Engineer: The target is the bacterial large ribosomal subunit protein uL29: MKARELQELRQGSSPQDLQEKVQDLKSELFNLRFQLATGQLENPMRIREVKKSIAQIKTILREKELRAFEQ

The starting nanobody, numbered sequentially along its chain, is: QVQLVESVGGLVQPGDSLRLSCAASGPTDPVKVMAWFRQVPGKEREFVSHITGDNVTDYADSVEGRFTISRDSAKRTVYLQMNTLAPEDTAAYYCAAALKYYLFLDDPSLYDSWGQGTLVTVSS

Folding the sequences together gives this model.
């Protein structure tokens, strides 16, 4: 994801919205891996970008969880 | 069935601004992404912009900095503010809705519902 998009997620997305995005991106990743295995994927860099974005969103989700315990 | 209705477009001069709206009706709760595409006759639909339910936005490079997408959840409406319009922005503009989030949302086949389209003409 672009840096601007990650800031928008940090500022405005709920943990539930972030979890739903992760689930949808995992489905996208599965479809892209299938396309790669069948020779249909023209740009394998898309798999890398989806994997990176899942990790970035999970980091944001973890940051929000840790902040909730800092009382 | 989600139904999408675009506002009336228009004829404008280069440098002018125009705002499009797209009103959604029906079962809109599962909609995760709203987008704008445009099409010049004889060409494929081109991605313009999208917005998610949590207000994450993206733009095609050709419109970034000039166009702004926004939404009003109370009215179930998405807007496209088009500033600094040029003749190359002349197209039929389409609103679209998707039921799942994808990282790569520039593909028209990922969208589940479409508006009828509205013509924007920027004269020379």
């Amino acid at each position: 994801m672009k840096a601007r998009e990650l800031q928008e997620l940090r500022q405005g997305s709920s943990p539930q919205d972030l979890q739903e995005k992760v689930q949808d991106l995992k489905s996208e990743l599965f479809n892209l891996r299938f396309q790669l295995a069948t020779g249909q994927l023209e740009n394998p860099m898309r798999i890398r970008e989806v994997k990176k974005s899942i990790a970035q969103i999970k980091t944001i989700l973890r940051e929000k969880e840790l902040r909730a315990f800092e009382q | 069935q989600v139904q999408l209705v675009e506002s009336v477009g228009g004829l404008v001069q280069p440098g002018d601004s125009l705002r499009l709206s797209c009103a959604a009706s029906g079962p809109t709760d599962p909609v995760k992404v709203m987008a704008w595409f445009r099409q010049v006759p004889g060409k494929e639909r081109e991605f313009v912009s999208h917005i998610t339910g949590d207000n994450v936005t993206d733009y095609a490079d050709s419109v970034e900095g000039r166009f702004t997408i926004s939404r009003d959840s109370a009215k179930r409406t998405v807007y496209l503010q088009m500033n600094t319009l040029a003749p190359e922005d002349t197209a039929a503009y389409y609103c679209a809705a998707a039921l799942k989030y994808y990282l790569f949302l520039d593909d028209p086949s990922l969208y589940d519902s479409w508006g009828q389209g509205t013509l924007v003409t920027v004269s020379s």

Analyst: All structures and binding effects here are predictions and may be mistaken.

Engineer: What happens with D58W+Y101H+F104L in the binder?

Analyst: It ranks lower. In CDR2, tryptophan trades D58's salt bridges to target K2 and R4 for packing on M1 and E5. In CDR3, H101 loses tyrosine's contact with target L25, while L104 gives up E49 and reaches L32. Any of these could contribute.

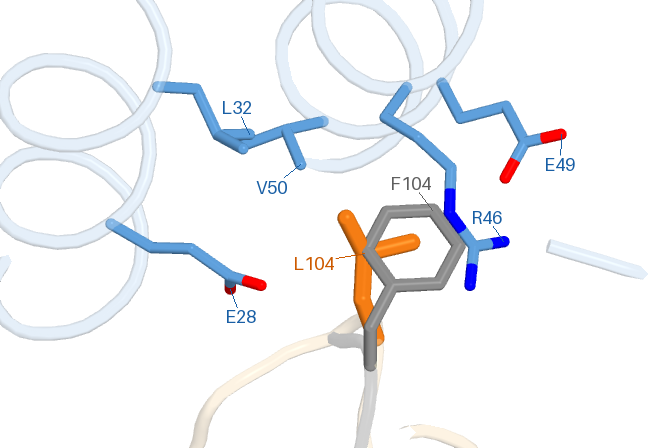
F104L near target E28, L32, R46, E49 and V50, with the old side chain gray, the new one orange and target residues blue. Each close-up shows one of several predicted models, with close polar atoms joined by dashes; the description keeps to bonds found in a majority of the models.

Engineer: And K32G+D58E+D106H?

Analyst: This ranks far worse, with no reliable pose. Glycine removes the CDR1 lysine that pairs with target D24, glutamate lengthens the acid facing K2 and R4, and histidine replaces a CDR3 acid grazing R46. Disturbed charge pairing is a plausible cause.

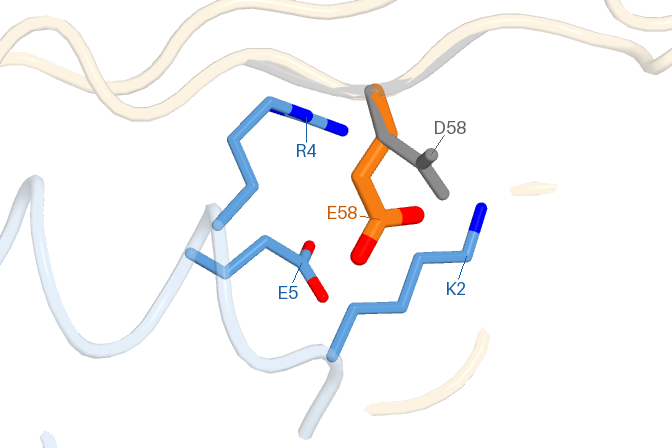
D58E overlaid on the earlier pose, near target K2, R4 and E5.

Engineer: What about N55G+L99K+K100R?

Analyst: The calculation favors it, so it becomes the baseline. In CDR3, K100 only rests against target D24, whereas arginine forms a salt bridge there and hydrogen-bonds to S27. Position 55 still just brushes target E8, and 99 has no lasting contact. Arginine's branched, charged tip is the likeliest contributor, though it is not isolated.

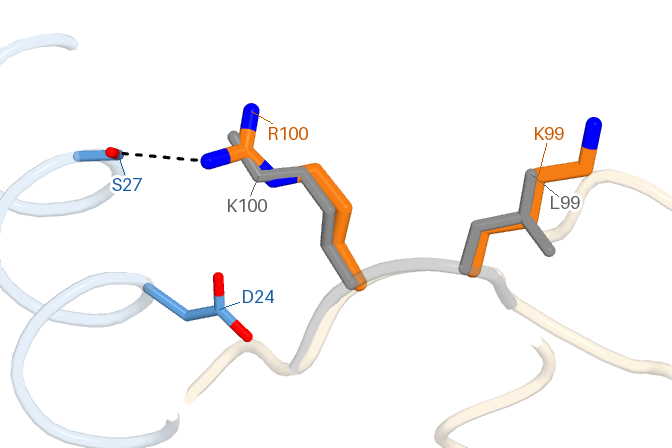
K100R and L99K, with target D24 and S27.

Engineer: How does R100Y alone compare?

Analyst: It ranks much lower, and the complex cannot be placed with confidence. Tyrosine cannot reproduce arginine's salt bridge to target D24, which suggests that positive charge helps beside this acidic stretch of helix.

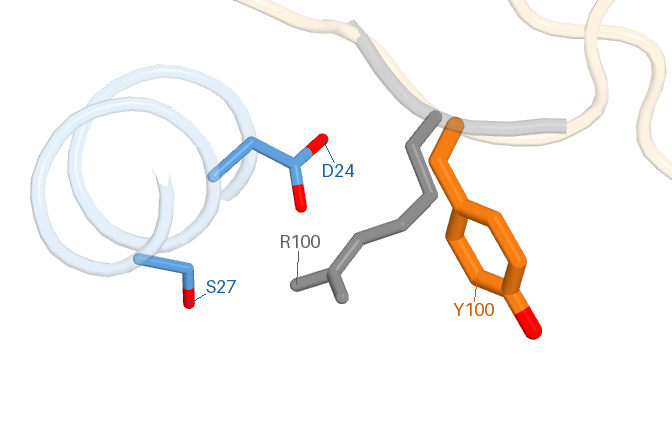
R100Y superimposed on the earlier pose, with target D24 and S27.

Engineer: What does D54N+D58H do?

Analyst: It underperforms in silico. Both edits remove CDR2 acids. N54 keeps the hydrogen bond to target S13, but the salt bridge to K21 becomes a hydrogen bond. H58 loses the bridges to target K2 and R4. Those losses apparently outweigh any relief from repulsion by target D17 and E5.

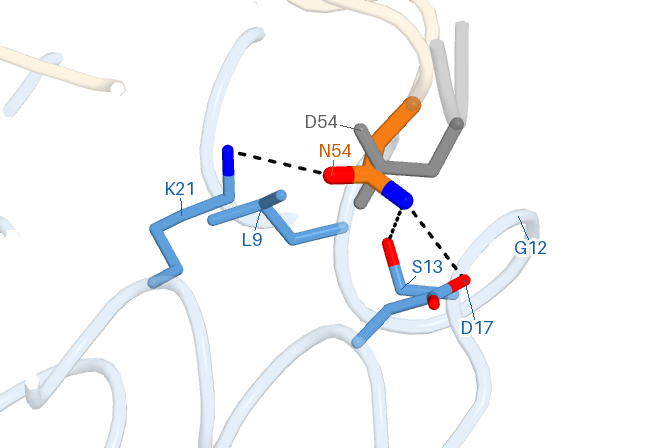
D54N among target L9, G12, S13, D17 and K21.

Engineer: And T57Y?

Analyst: It ranks higher and is carried forward. This CDR2 threonine hydrogen-bonds to target R4 and E8. Tyrosine keeps the backbone bond to R4 and packs against both residues, so a broad ring seems to suit their long side chains. The gain comes even as binder R100 loses its bond to target S27.

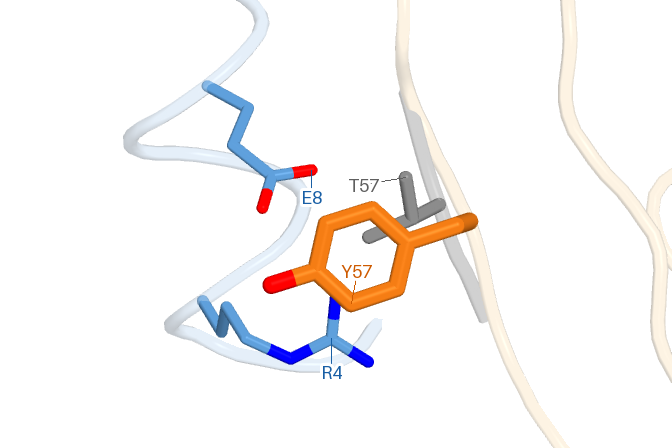
T57Y beside target R4 and E8.

Engineer: How does F104L+D106K fare?

Analyst: It is strongly disfavored. L104 keeps the backbone bond to target E28 and packs on E28, L32 and R46, but loses phenylalanine's contacts with E49 and V50. Binder D106 pairs with target R46 in this baseline, while lysine, now of like charge, makes no stable contact. Both losses may matter.

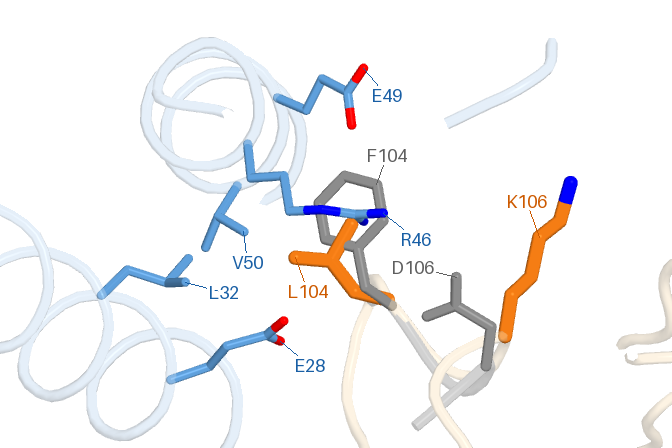
F104L and D106K, with target E28, L32, R46, E49 and V50.

Engineer: What about R100P+Y101G?

Analyst: The variant ranks far lower and has no dependable pose. Binder R100 lies against target D24, and Y101 spreads over K21, D24 and L25. Glycine removes that ring, while proline removes a charge and constrains the backbone, so both packing and CDR3 shape probably suffer.

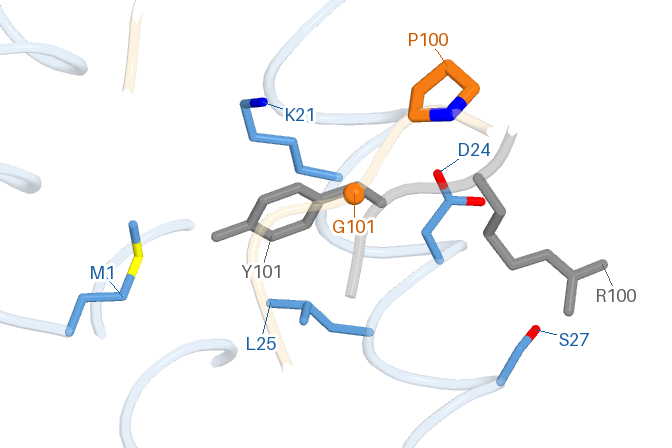
R100P and Y101G placed on the earlier pose, near target M1, K21, D24, L25 and S27.

Engineer: And Y57D?

Analyst: It is predicted to bind much more weakly. Tyrosine's contacts with target R4 and E8 disappear, as does neighboring binder D58's bridge to target K2. Aspartate could in principle pair with R4, but it is short and may be repelled by E8.

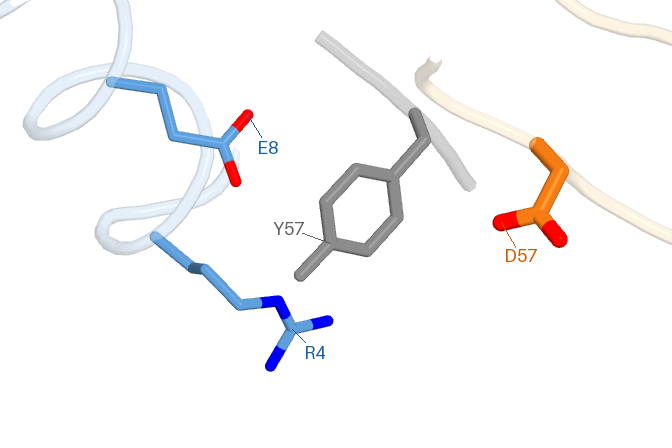
Y57D with target R4 and E8.

Engineer: What comes of K32I+T52Y+G55K?

Analyst: It ranks much worse, without a trustworthy pose. Isoleucine cannot make K32's salt bridges, now to both target E20 and D24. The other edits add bulk where CDR2 only skims target K21 and E8. Lost pairing or crowding could be responsible.

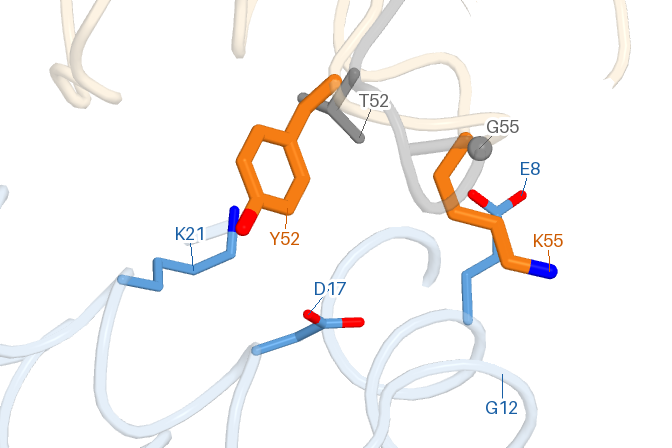
G55K and T52Y, with target E8, G12, D17 and K21.

Engineer: How about R100Y+Y102K?

Analyst: It ranks lower. The new side chains still pack on target D24 and E28, respectively, but K102 forms no salt bridge, and binder F104 loses its backbone bond to E28. A pose survives here, unlike with R100Y alone on an earlier baseline, and the contacts do not explain that difference.

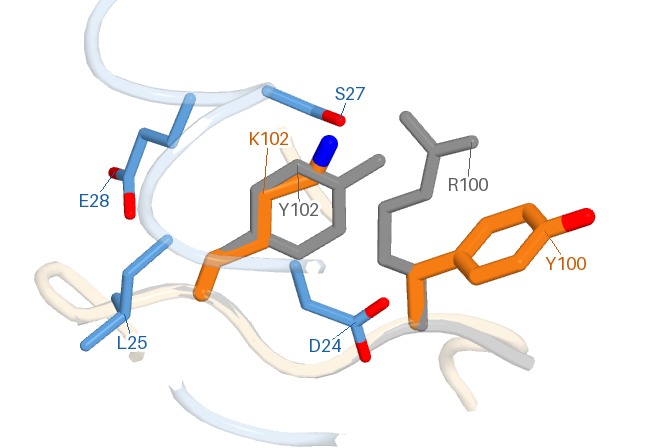
R100Y and Y102K, with target D24, L25, S27 and E28.

Engineer: And D58N+Y102G+L103I?

Analyst: The calculation disfavors it. N58 keeps a hydrogen bond to target R4 but neither salt bridge. Glycine loses Y102's packing on target E28. Isoleucine retains L103's contacts with target E49, V50 and S53 and adds L25, but the backbone bond to E28 goes. The cost may be spread over both loops.

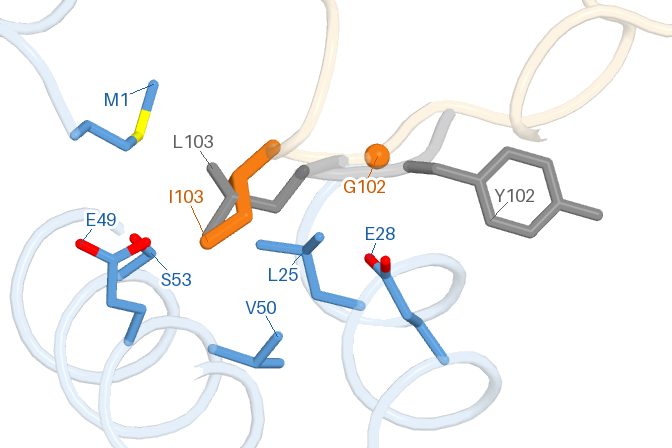
Y102G and L103I, with target M1, L25, E28, E49, V50 and S53.

Engineer: What does G55N+V56L do?

Analyst: It outperforms the baseline in silico and replaces it. The restored asparagine packs on target E8, which glycine hardly reaches. Leucine keeps valine's contacts with target E5 and L9 and adds E8, while binder Y101 gains target M1. Fuller packing against the N-terminal helix probably helps, though the credit cannot be divided.

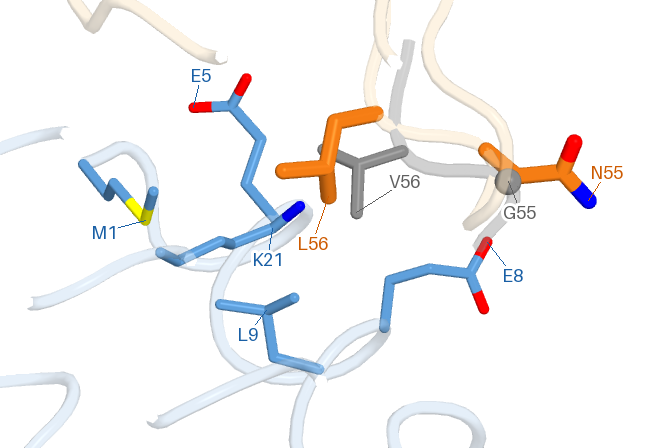
G55N and V56L, with target M1, E5, E8, L9 and K21.

Engineer: How does K32Q+D54E compare?

Analyst: It ranks far worse, and no convincing pose emerges. Glutamine lacks the charge for K32's bridges to target E20 and D24. Glutamate keeps D54's charge, but its extra length may fit poorly against target S13 and K21.

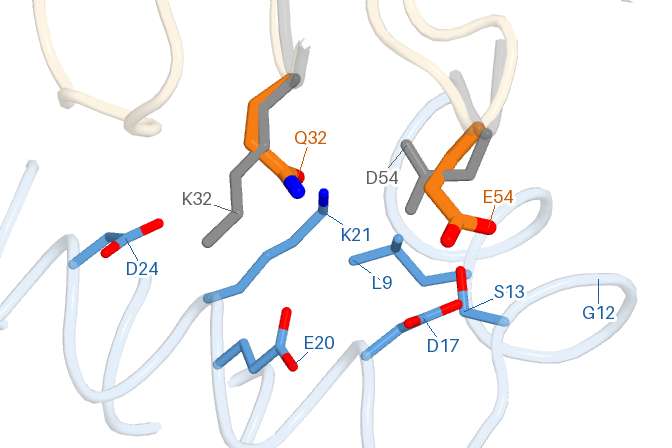
K32Q and D54E overlaid on the earlier pose, with target L9, G12, S13, D17, E20, K21 and D24.

Engineer: And L56D+R100Y+Y101R?

Analyst: This underperforms by a wide margin in silico, and the pose shifts. D56 loses leucine's packing on target E5, E8 and L9, plausibly repelled by the two acids. Y100 still touches target D24. R101 keeps the backbone bond to D24 but loses the ring's packing and puts positive charge near target K21. Binder D54 also lets go of target S13 and K21.

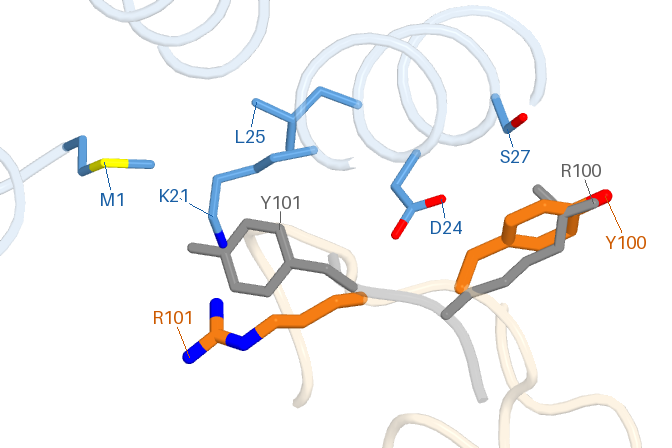
R100Y and Y101R, with target M1, K21, D24, L25 and S27.

Engineer: What about Y101D alone?

Analyst: It ranks much lower, with no reliable placement. Tyrosine covers target M1, K21, D24 and L25, whereas aspartate offers little nonpolar surface and brings a like charge toward D24. This single edit points to Y101 as an anchor.

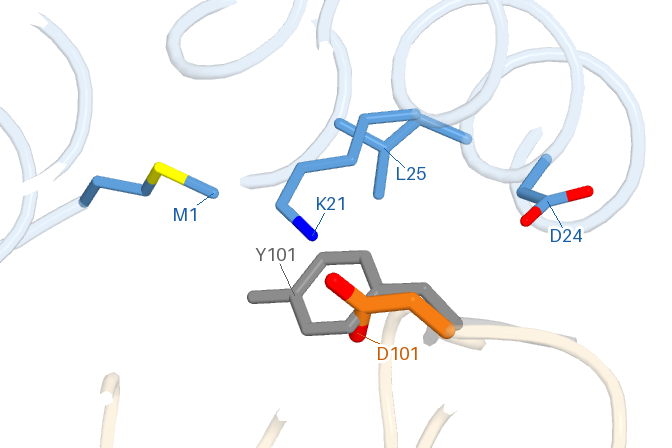
Y101D superimposed on the earlier pose, with target M1, K21, D24 and L25.

Engineer: How does D54L+L103Y fare?

Analyst: It is heavily disfavored and docks differently. L54 contacts target Q16 and F69 instead of S13 and K21. Y103 meets target R62, leaving leucine's place against M1, E49, V50 and S53. A lost salt bridge and an oversized ring could each destabilize the original arrangement.

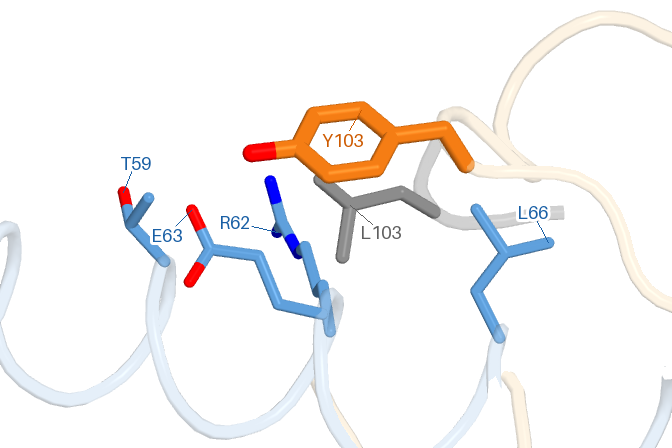
L103Y with the old binder laid onto the new pose, near target T59, R62, E63 and L66.

Engineer: And Y101Q+F104Y?

Analyst: It ranks far lower and yields no confident complex. Glutamine removes the ring over target K21, D24 and L25, while tyrosine adds a hydroxyl where F104 meets target R46, E49 and V50. The change at 101 might suffice, so the hydroxyl's effect remains uncertain.

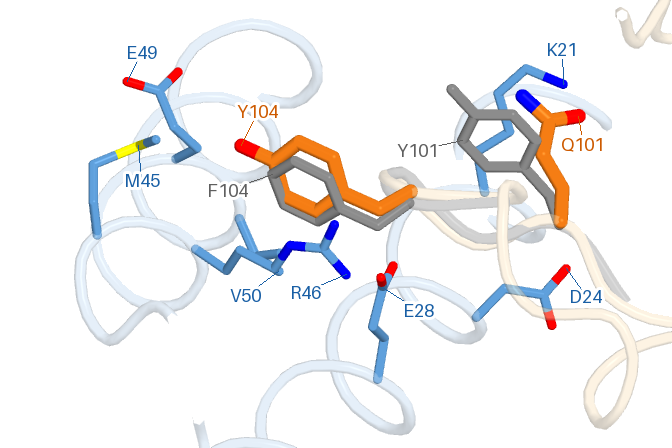
Y101Q and F104Y placed on the earlier pose, with target K21, D24, E28, M45, R46, E49 and V50.

Engineer: Which design is best overall?

Analyst: The one carrying V56L+T57Y+L99K+K100R, with position 55 back to asparagine. It ranks far above the start and has a confidently predicted interface: QVQLVESVGGLVQPGDSLRLSCAASGPTDPVKVMAWFRQVPGKEREFVSHITGDNLYDYADSVEGRFTISRDSAKRTVYLQMNTLAPEDTAAYYCAAAKRYYLFLDDPSLYDSWGQGTLVTVSS

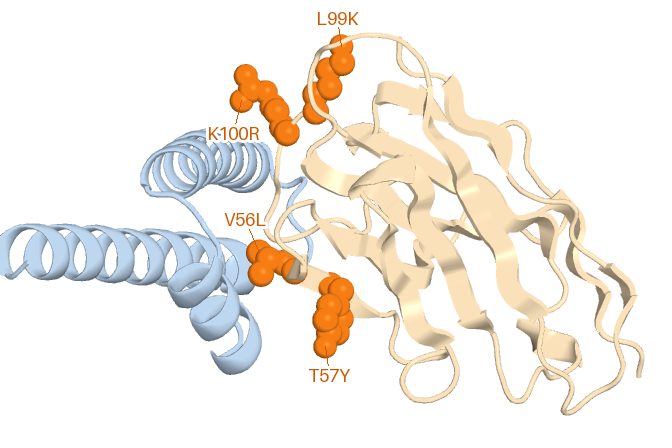
The final complex, with the target pale blue, the binder pale orange and side chains differing from the start as orange spheres.

Engineer: What does this target want from a binder?

Analyst: The predictions favor close packing on its helices, flanked by matched charges. In CDR2, that means leucine at 56 over target E5, E8 and L9, and tyrosine at 57 against R4. In CDR3, they favor arginine at 100 beside target D24, tyrosine at 101 over M1, K21, D24 and L25, and tyrosine at 102 on E28. Hydrophobic L103 and F104 cover target E49 and V50 while their backbones bond to E28.

The favored charge pairs are binder K32 with target E20 and D24, D54 with K21, D58 with K2, and D106 with R46. These, like positions 102 to 104, are only ever edited in combination, so their individual weights are uncertain.

The calculation disfavors aspartate in place of the rings at 57 or 101, and tyrosine at 100. Variants that neutralize or reverse the paired charges also rank lower. A nearby opposite charge on the target seems a poor reason to give up a well-packed side chain.